Biochemist: What surface does the binder cover? The target is a tetratricopeptide repeat protein from Cyanophyceae, possibly one domain of it, and the binder is a 68-residue minibinder.

Target: MTRQAFEKEAEAASLIAETLDAEPTRSVLHCSAASLAIESGEFQTAERLIAITLSGNPRPEIAEELKDLFIQINLNQYLKRQGIDLDINELRELVNQ

Starting binder: SLKVLRARNGKVITEATLEAVYDAIEENFRRSARSLGDPEAERRVEAAFEEELEELRELFRRAFERAN

This is the structural model for those sequences.
Amino acid sequence: MTRQAFEKEAEAASLIAETLDAEPTRSVLHCSAASLAIESGEFQTAERLIAITLSGNPRPEIAEELKDLFIQINLNQYLKRQGIDLDINELRELVNQ
Amino acid sequence: SLKVLRARNGKVITEATLEAVYDAIEENFRRSARSLGDPEAERRVEAAFEEELEELRELFRRAFERAN
Repeated sequence: MTRQAFEKEAEAASLIAETLDAEPTRSVLHCSAASLAIESGEFQTAERLIAITLSGNPRPEIAEELKDLFIQINLNQYLKRQGIDLDINELRELVNQ
Repeated sequence: SLKVLRARNGKVITEATLEAVYDAIEENFRRSARSLGDPEAERRVEAAFEEELEELRELFRRAFERAN
């Protein structure tokens, strides 16, 4: 019987979710679970995991990565439905030239 | 002059398209923040996402300026 790594990672994250001072472990586990949720197509779950992480005290570097990830999920999902192929990171590089 | 962005596949992105994107993103992050079930946590998360959404608006504003 195949078991998804996402379910294992989400379970580990849920065990530490309320322990706000368990950084960086809390943020690392939630970030990992969110990434796996995305790979599994569970975008609402990934968004919730990001929100849970940001509600605590993540290190600034991790917080910025998670906020970027949330934006990428939503932007990619919406634009894909419209048939638009846009990479936000390429756009950022263009603007910063 | 008319300002548009072109995606990799040649599709045109207008300001109206982006406004719909911003609305969808805002709806989703507010839903995610509400799902936490803690008003204080919700406010912290909403503030973080509102800042990020403003950065996205600025990015596209600059991109439109570059496209002329």

Structural biologist: The binder's two helices lie across a largely nonpolar helical surface, while its strands and their connecting loop meet the target loop around D85. All structures and outcomes here are computed predictions, untested by experiment.

Biochemist: Each candidate mutates the incumbent, the best binder so far. Take A20L, in helix 1, where alanine rests against target Y78. Is it predicted to bind worse?

Structural biologist: No, it is equivalent. Leucine still meets Y78, and the extra bulk seems to add nothing.

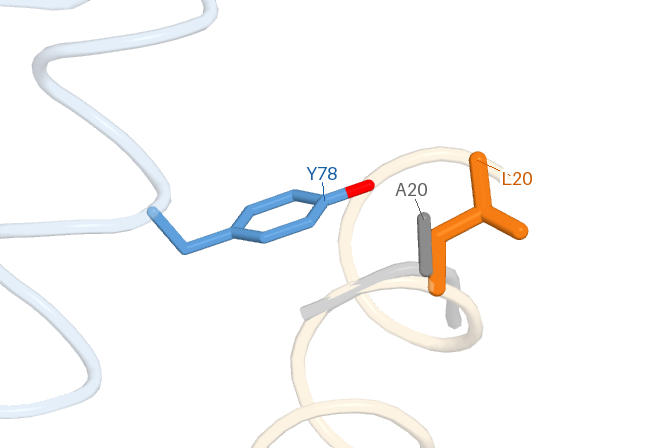
A20L beside target Y78, with the old side chain gray, the new one orange and target residues blue. Dashes in these pictures mark polar contacts in a single prediction; the text follows the consensus of the predictions, so the two can differ.

Biochemist: In V21A+A48L+F49L+R66K, V21 touches target Y78. On helix 2, A48 grazes target K67, F49 contacts target I50, L54, K67 and F70, and R66 hydrogen-bonds to the target's C-terminal backbone. Does the modelled interaction weaken?

Structural biologist: No, it is essentially unaffected. L49 keeps those partners except I50, and K66 still bonds to the backbone, so these replacements probably do similar jobs.

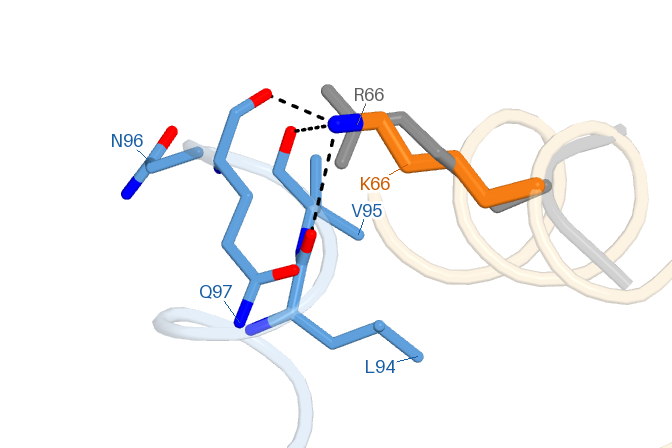
R66K with target L94, V95, N96 and Q97.

Biochemist: Consider R8H+V45A+F49Y+L56F. Loop residue R8 forms salt bridges with target D85, D87 and E90. V45 and F49 share target L54, and L56 touches target I71. Is the predicted effect enhancing, neutral or detrimental?

Structural biologist: Neutral. The salt bridges go, and A45 and Y49 leave L54, but F56 additionally reaches target I88. Gains may offset losses.

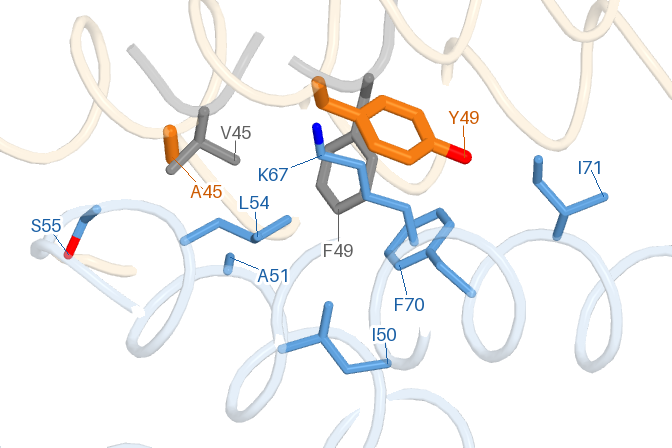
F49Y and V45A near target L54, S55, K67 and F70.

Biochemist: What about S32F+F60K? S32, in helix 1, only brushes the target near E47. F60, in helix 2, nestles against target L75, L86 and L91. Is predicted binding better, or not?

Structural biologist: No, it's worse. F32 gains contacts around target E47 and F70, but K60 has no stable partner. Putting a charge in place of a ring among leucines is the likelier cause, though neither mutation appears alone.

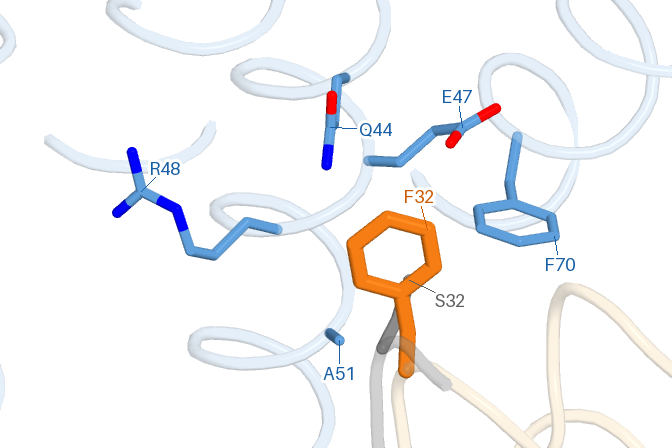
S32F with target Q44, E47, R48, A51 and F70.

Biochemist: In K11R+A20Q+L36F+A41V, strand residue K11 touches target G83 and I84, A20 meets target Y78, L36 contacts target A51 and I52, and A41 skims target S55. Should I prioritize it?

Structural biologist: No, predicted binding falls. R11 bonds to the target backbone and V41 reaches I52, but Q20 hardly meets Y78, and F36 trades A51 for target R48. Disturbed packing is plausible, with no single culprit.

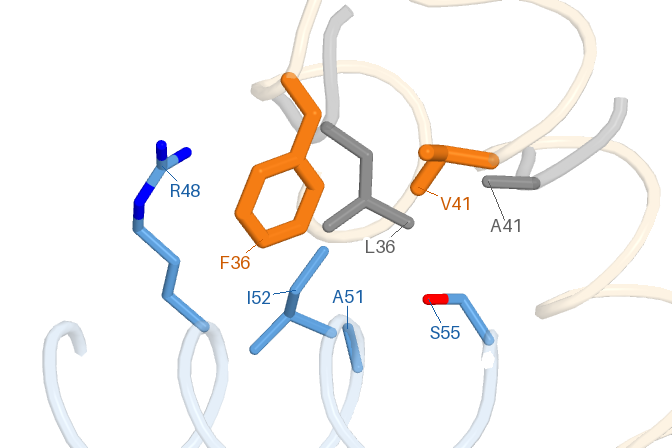
L36F and A41V near target R48, A51, I52 and S55.

Biochemist: L36E+A48M changes that same leucine and the alanine near target K67. Is it expected to bind worse than the incumbent?

Structural biologist: No, about equally. E36 has no lasting contact, while M48 lies against target L54 and K67. Either L36 is dispensable or the methionine compensates.

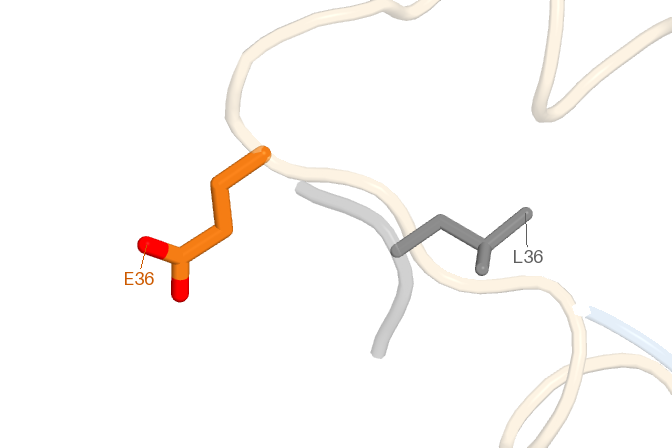
L36E, with the old binder laid onto the new pose and no target residue close enough to draw.

Biochemist: A63, in helix 2, touches target L91. Does A63V weaken the predicted interaction?

Structural biologist: No, it barely changes. Valine adds target V95, so there appears to be room, but little reward for filling it.

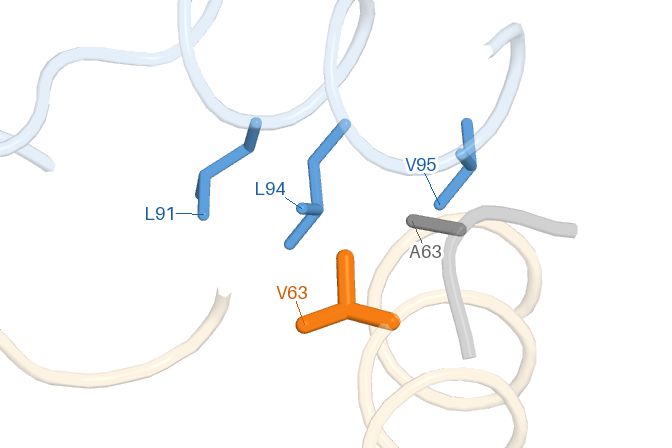
A63V with target L91, L94 and V95.

Biochemist: R66 bonds to the backbone of target L94, V95 and Q97. How would you classify R66Q?

Structural biologist: Neutral, in the predictions. Glutamine keeps the bond to V95, suggesting that a positive charge is optional here.

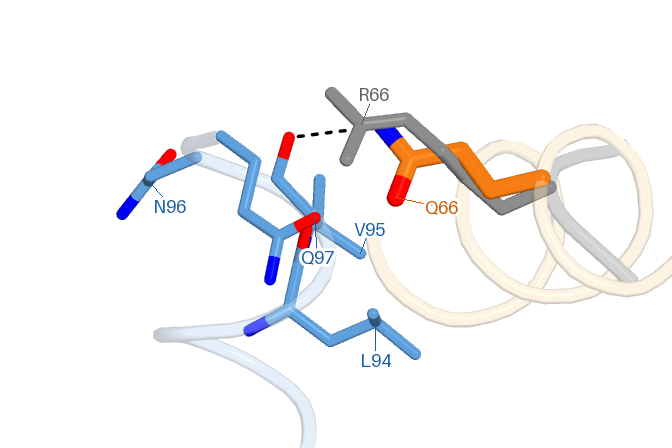
R66Q with target L94, V95, N96 and Q97.

Biochemist: L36I+F49V puts beta-branched residues at the contact with target A51 and I52, and at the patch around target L54 and F70. Is computed binding better?

Structural biologist: No, worse. I36 keeps both partners, whereas V49 loses steady contact. Since candidates with leucine or tyrosine at 49 hold level, valine is probably too short, though its effect isn't isolated.

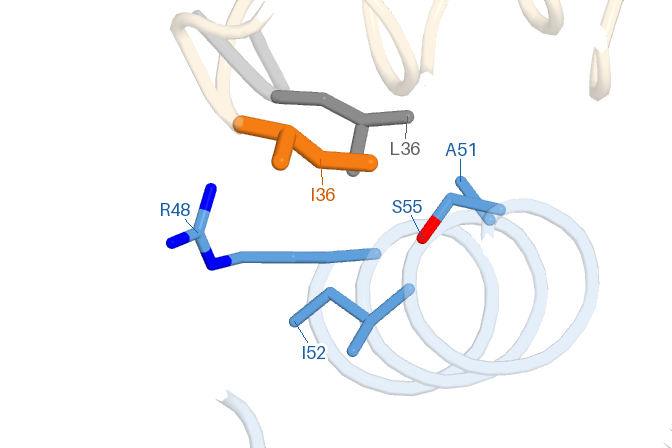
L36I with target R48, A51, I52 and S55.

Biochemist: In N9H+A63N, loop residue N9 bonds to the backbone of target G83, and A63 touches target L91. Is this one to prioritize?

Structural biologist: There's no particular reason, as predicted binding is unchanged. H9 loses that bond but lies against target I84 and D85, and N63 shifts to target V95. Both positions seem tolerant.

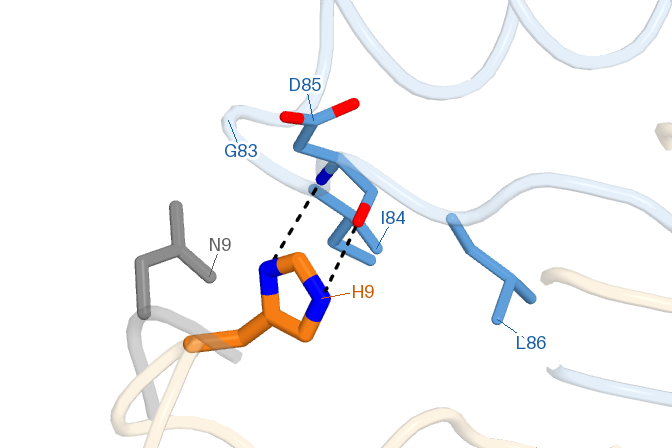
N9H with target G83, I84, D85 and L86.

Biochemist: S35A+R66K alters the helix 1 serine that hydrogen-bonds to target R48, and the arginine at the target's C-terminus. Is it worse in the predictions?

Structural biologist: No, equivalent. A35 loses its hold, while K66 lies along target L94 and V95 and bonds to the Q97 backbone. The serine's bonds may be worth little, as water competes for such partners.

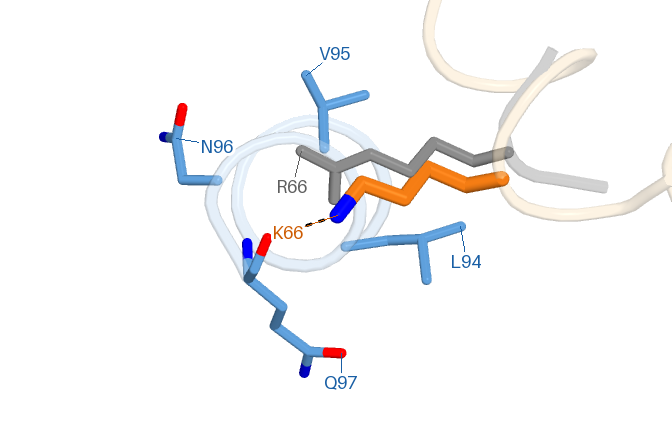
R66K with target L94, V95, N96 and Q97.

Biochemist: Does A48D, at the alanine just reaching target K67, weaken the modelled interaction?

Structural biologist: No, it stays much the same. Aspartate contacts K67 without forming a salt bridge, which may explain why the opposite charge brings nothing.

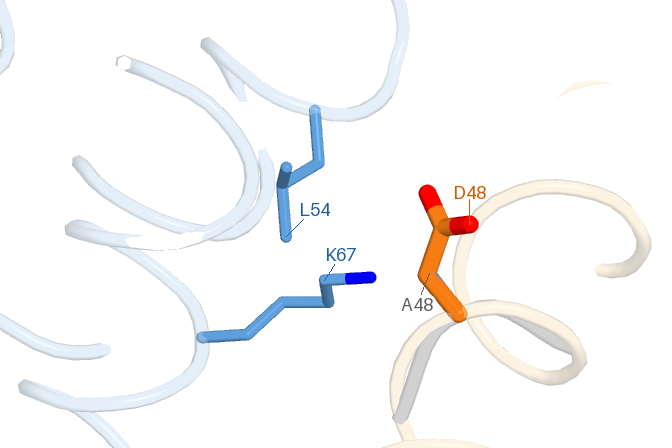
A48D with target L54 and K67.

Biochemist: In R62L+R66K, both helix 2 arginines meet target V95, R66 through the backbone. Enhancing, neutral or detrimental?

Structural biologist: Predicted neutral. L62 still touches V95 and K66 retains backbone bonds. Presumably leucine substitutes for the nonpolar stem of R62.

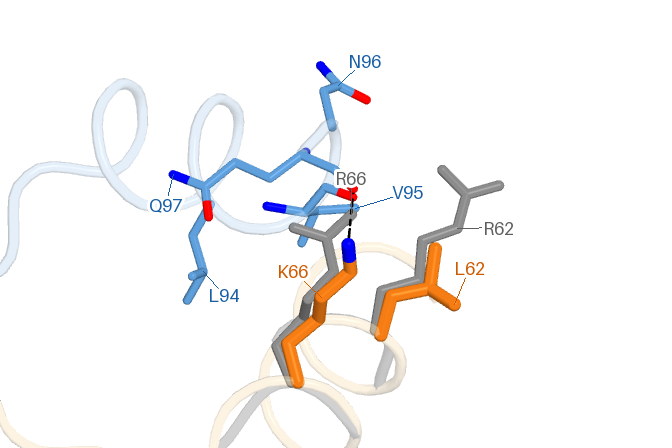
R66K and R62L with target L94, V95, N96 and Q97.

Biochemist: Binder E52, in helix 2, contacts target K67 and I71 and lies near target E64 and D68. Is predicted binding better after E52A?

Structural biologist: Better, yes, and this becomes the incumbent. Alanine keeps both contacts without placing a negative charge beside two acids, so relieved repulsion is the likely reason. Binder E51 also gains a salt bridge to K67, but that appears with A20L too, without benefit.

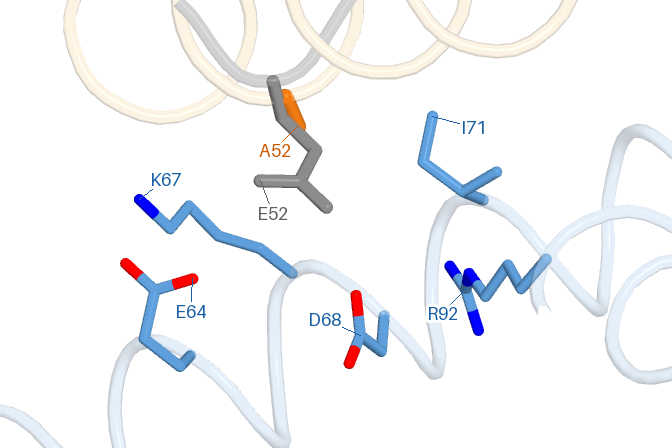
E52A with target E64, K67, D68, I71 and R92.

Biochemist: With E52A carried forward, should I prioritize T17L? This helix 1 threonine only skims target I84.

Structural biologist: Not especially, since expected binding is unchanged. Leucine merely brushes target Y78, Q82 and I84, apparently too loosely to matter.

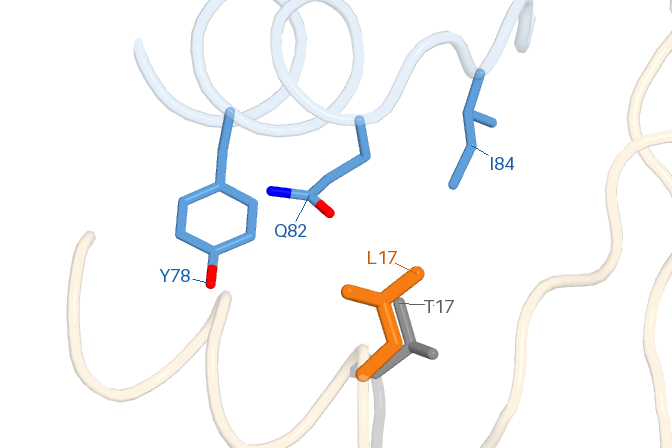
T17L with target Y78, Q82 and I84.

Biochemist: In I13V+R66K, I13 in strand 2 contacts target I84 and L86, and R66 bonds to the target's C-terminal backbone. Is it predicted to bind worse?

Structural biologist: No, better, and both mutations join the incumbent. V13 keeps only I84, while K66 lies along target L94 and V95 and bonds to Q97. Earlier R66K candidates are level, which hints at I13V, but the background differs and the contacts don't explain the gain.

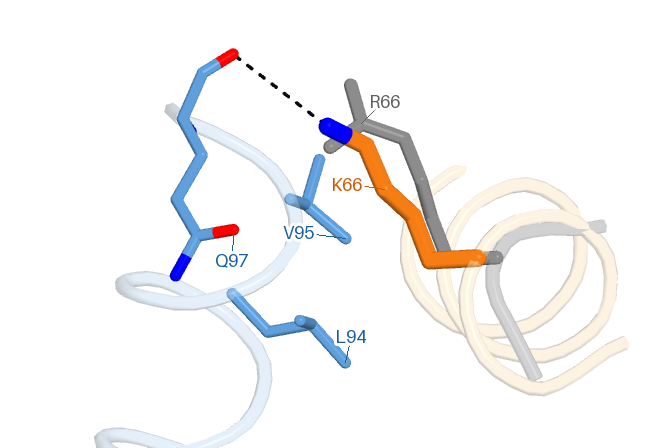
R66K with target L94, V95 and Q97.

Biochemist: F29, in helix 1, rests on target F70. Does F29I weaken the computed interaction?

Structural biologist: No, it is essentially unaffected. Isoleucine also meets F70, so nonpolar contact seems sufficient without a ring.

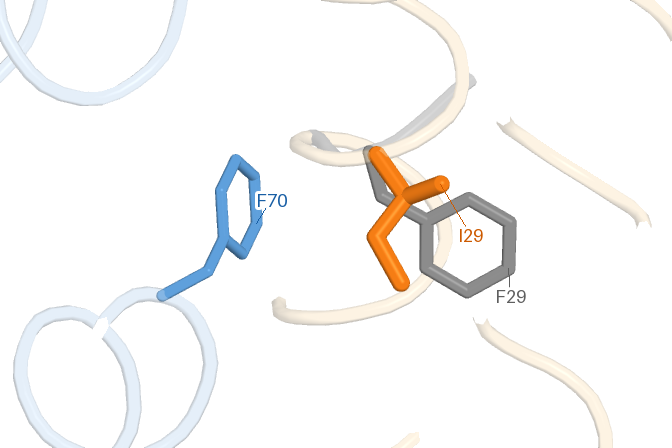
F29I with target F70.

Biochemist: Take A24S+S32T+A48L+R62L. A24 touches target Y78, S32 grazes target E47, A48 now meets target L54, and R62 contacts target V95. How do the predictions classify it?

Structural biologist: Enhancing, so it becomes the incumbent. T32 settles against E47, L48 spans L54 and target K67, and S24 and L62 keep their partners. Fuller packing may help, but no mutation earns the credit alone, and A48L and R62L also occur in neutral candidates.

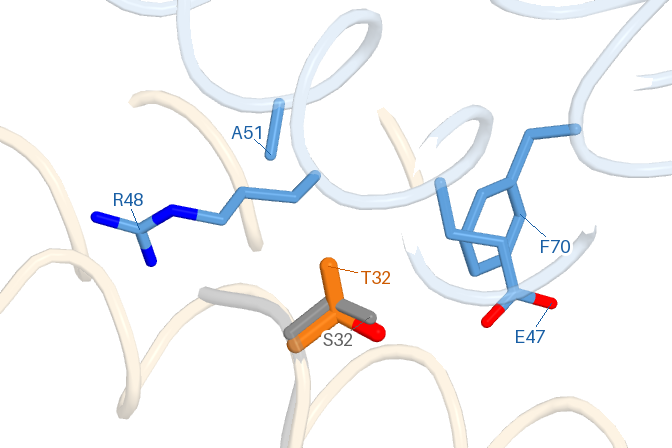
S32T with target E47, R48, A51 and F70.

Biochemist: In V13A+L48G+L56M+K66Q, V13 touches target I84, L48 covers target L54 and K67, L56 meets target I71, and K66 holds the target's C-terminus. Is predicted binding better, or not?

Structural biologist: No, it's worse, and the incumbent stays. A13 keeps I84 and M56 adds target I88, but G48 and Q66 hardly reach the target. Glutamine at 66 is tolerated earlier, so I suspect glycine, which removes packing and can destabilize a helix, though the changes aren't separated.

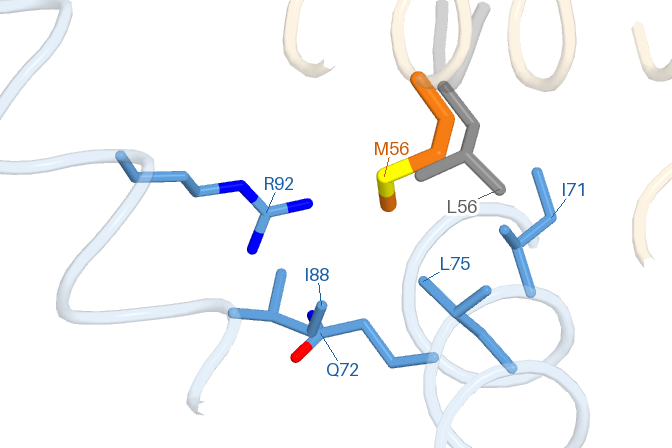
L56M with target I71, Q72, L75, I88 and R92.

Biochemist: Which design is best overall?

Structural biologist: The one carrying I13V+A24S+S32T+A48L+E52A+R62L+R66K. It is predicted to bind far better than the start, with a confidently modelled interface.

Final binder: SLKVLRARNGKVVTEATLEAVYDSIEENFRRTARSLGDPEAERRVEALFEEALEELRELFRLAFEKAN

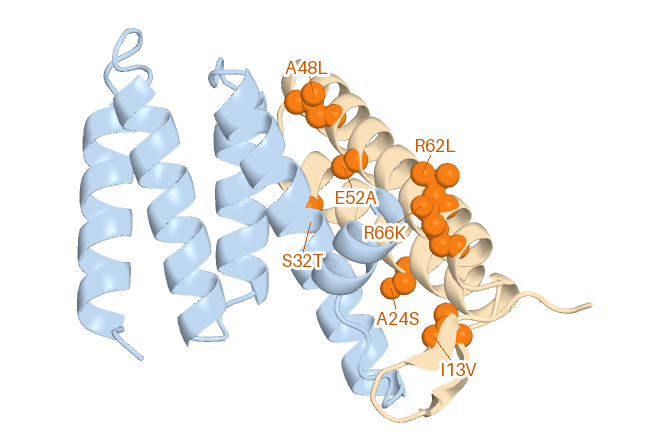
The final complex, with the target pale blue, the binder pale orange and side chains that differ from the start as orange spheres.

Biochemist: So what does this target want from a binder?

Structural biologist: The predictions favor a nonpolar face on helix 2, with a large side chain at 49 against target L54 and F70, and F60 against target L75, L86 and L91. Binder V45, L48, L56 and L59 extend that face. The clearest single lesson is a small, uncharged residue at 52, beside target E64 and D68.

Around that core, the best design has nonpolar residues at 29 for target F70 and at 13 for target I84, threonine at 32 and lysine at 66. Its loop hydrogen-bonds to target D85, though individual polar contacts often seem replaceable. Avoid an acid at 52 and, more tentatively because they come in combinations, lysine at 60, valine at 49 and glycine at 48.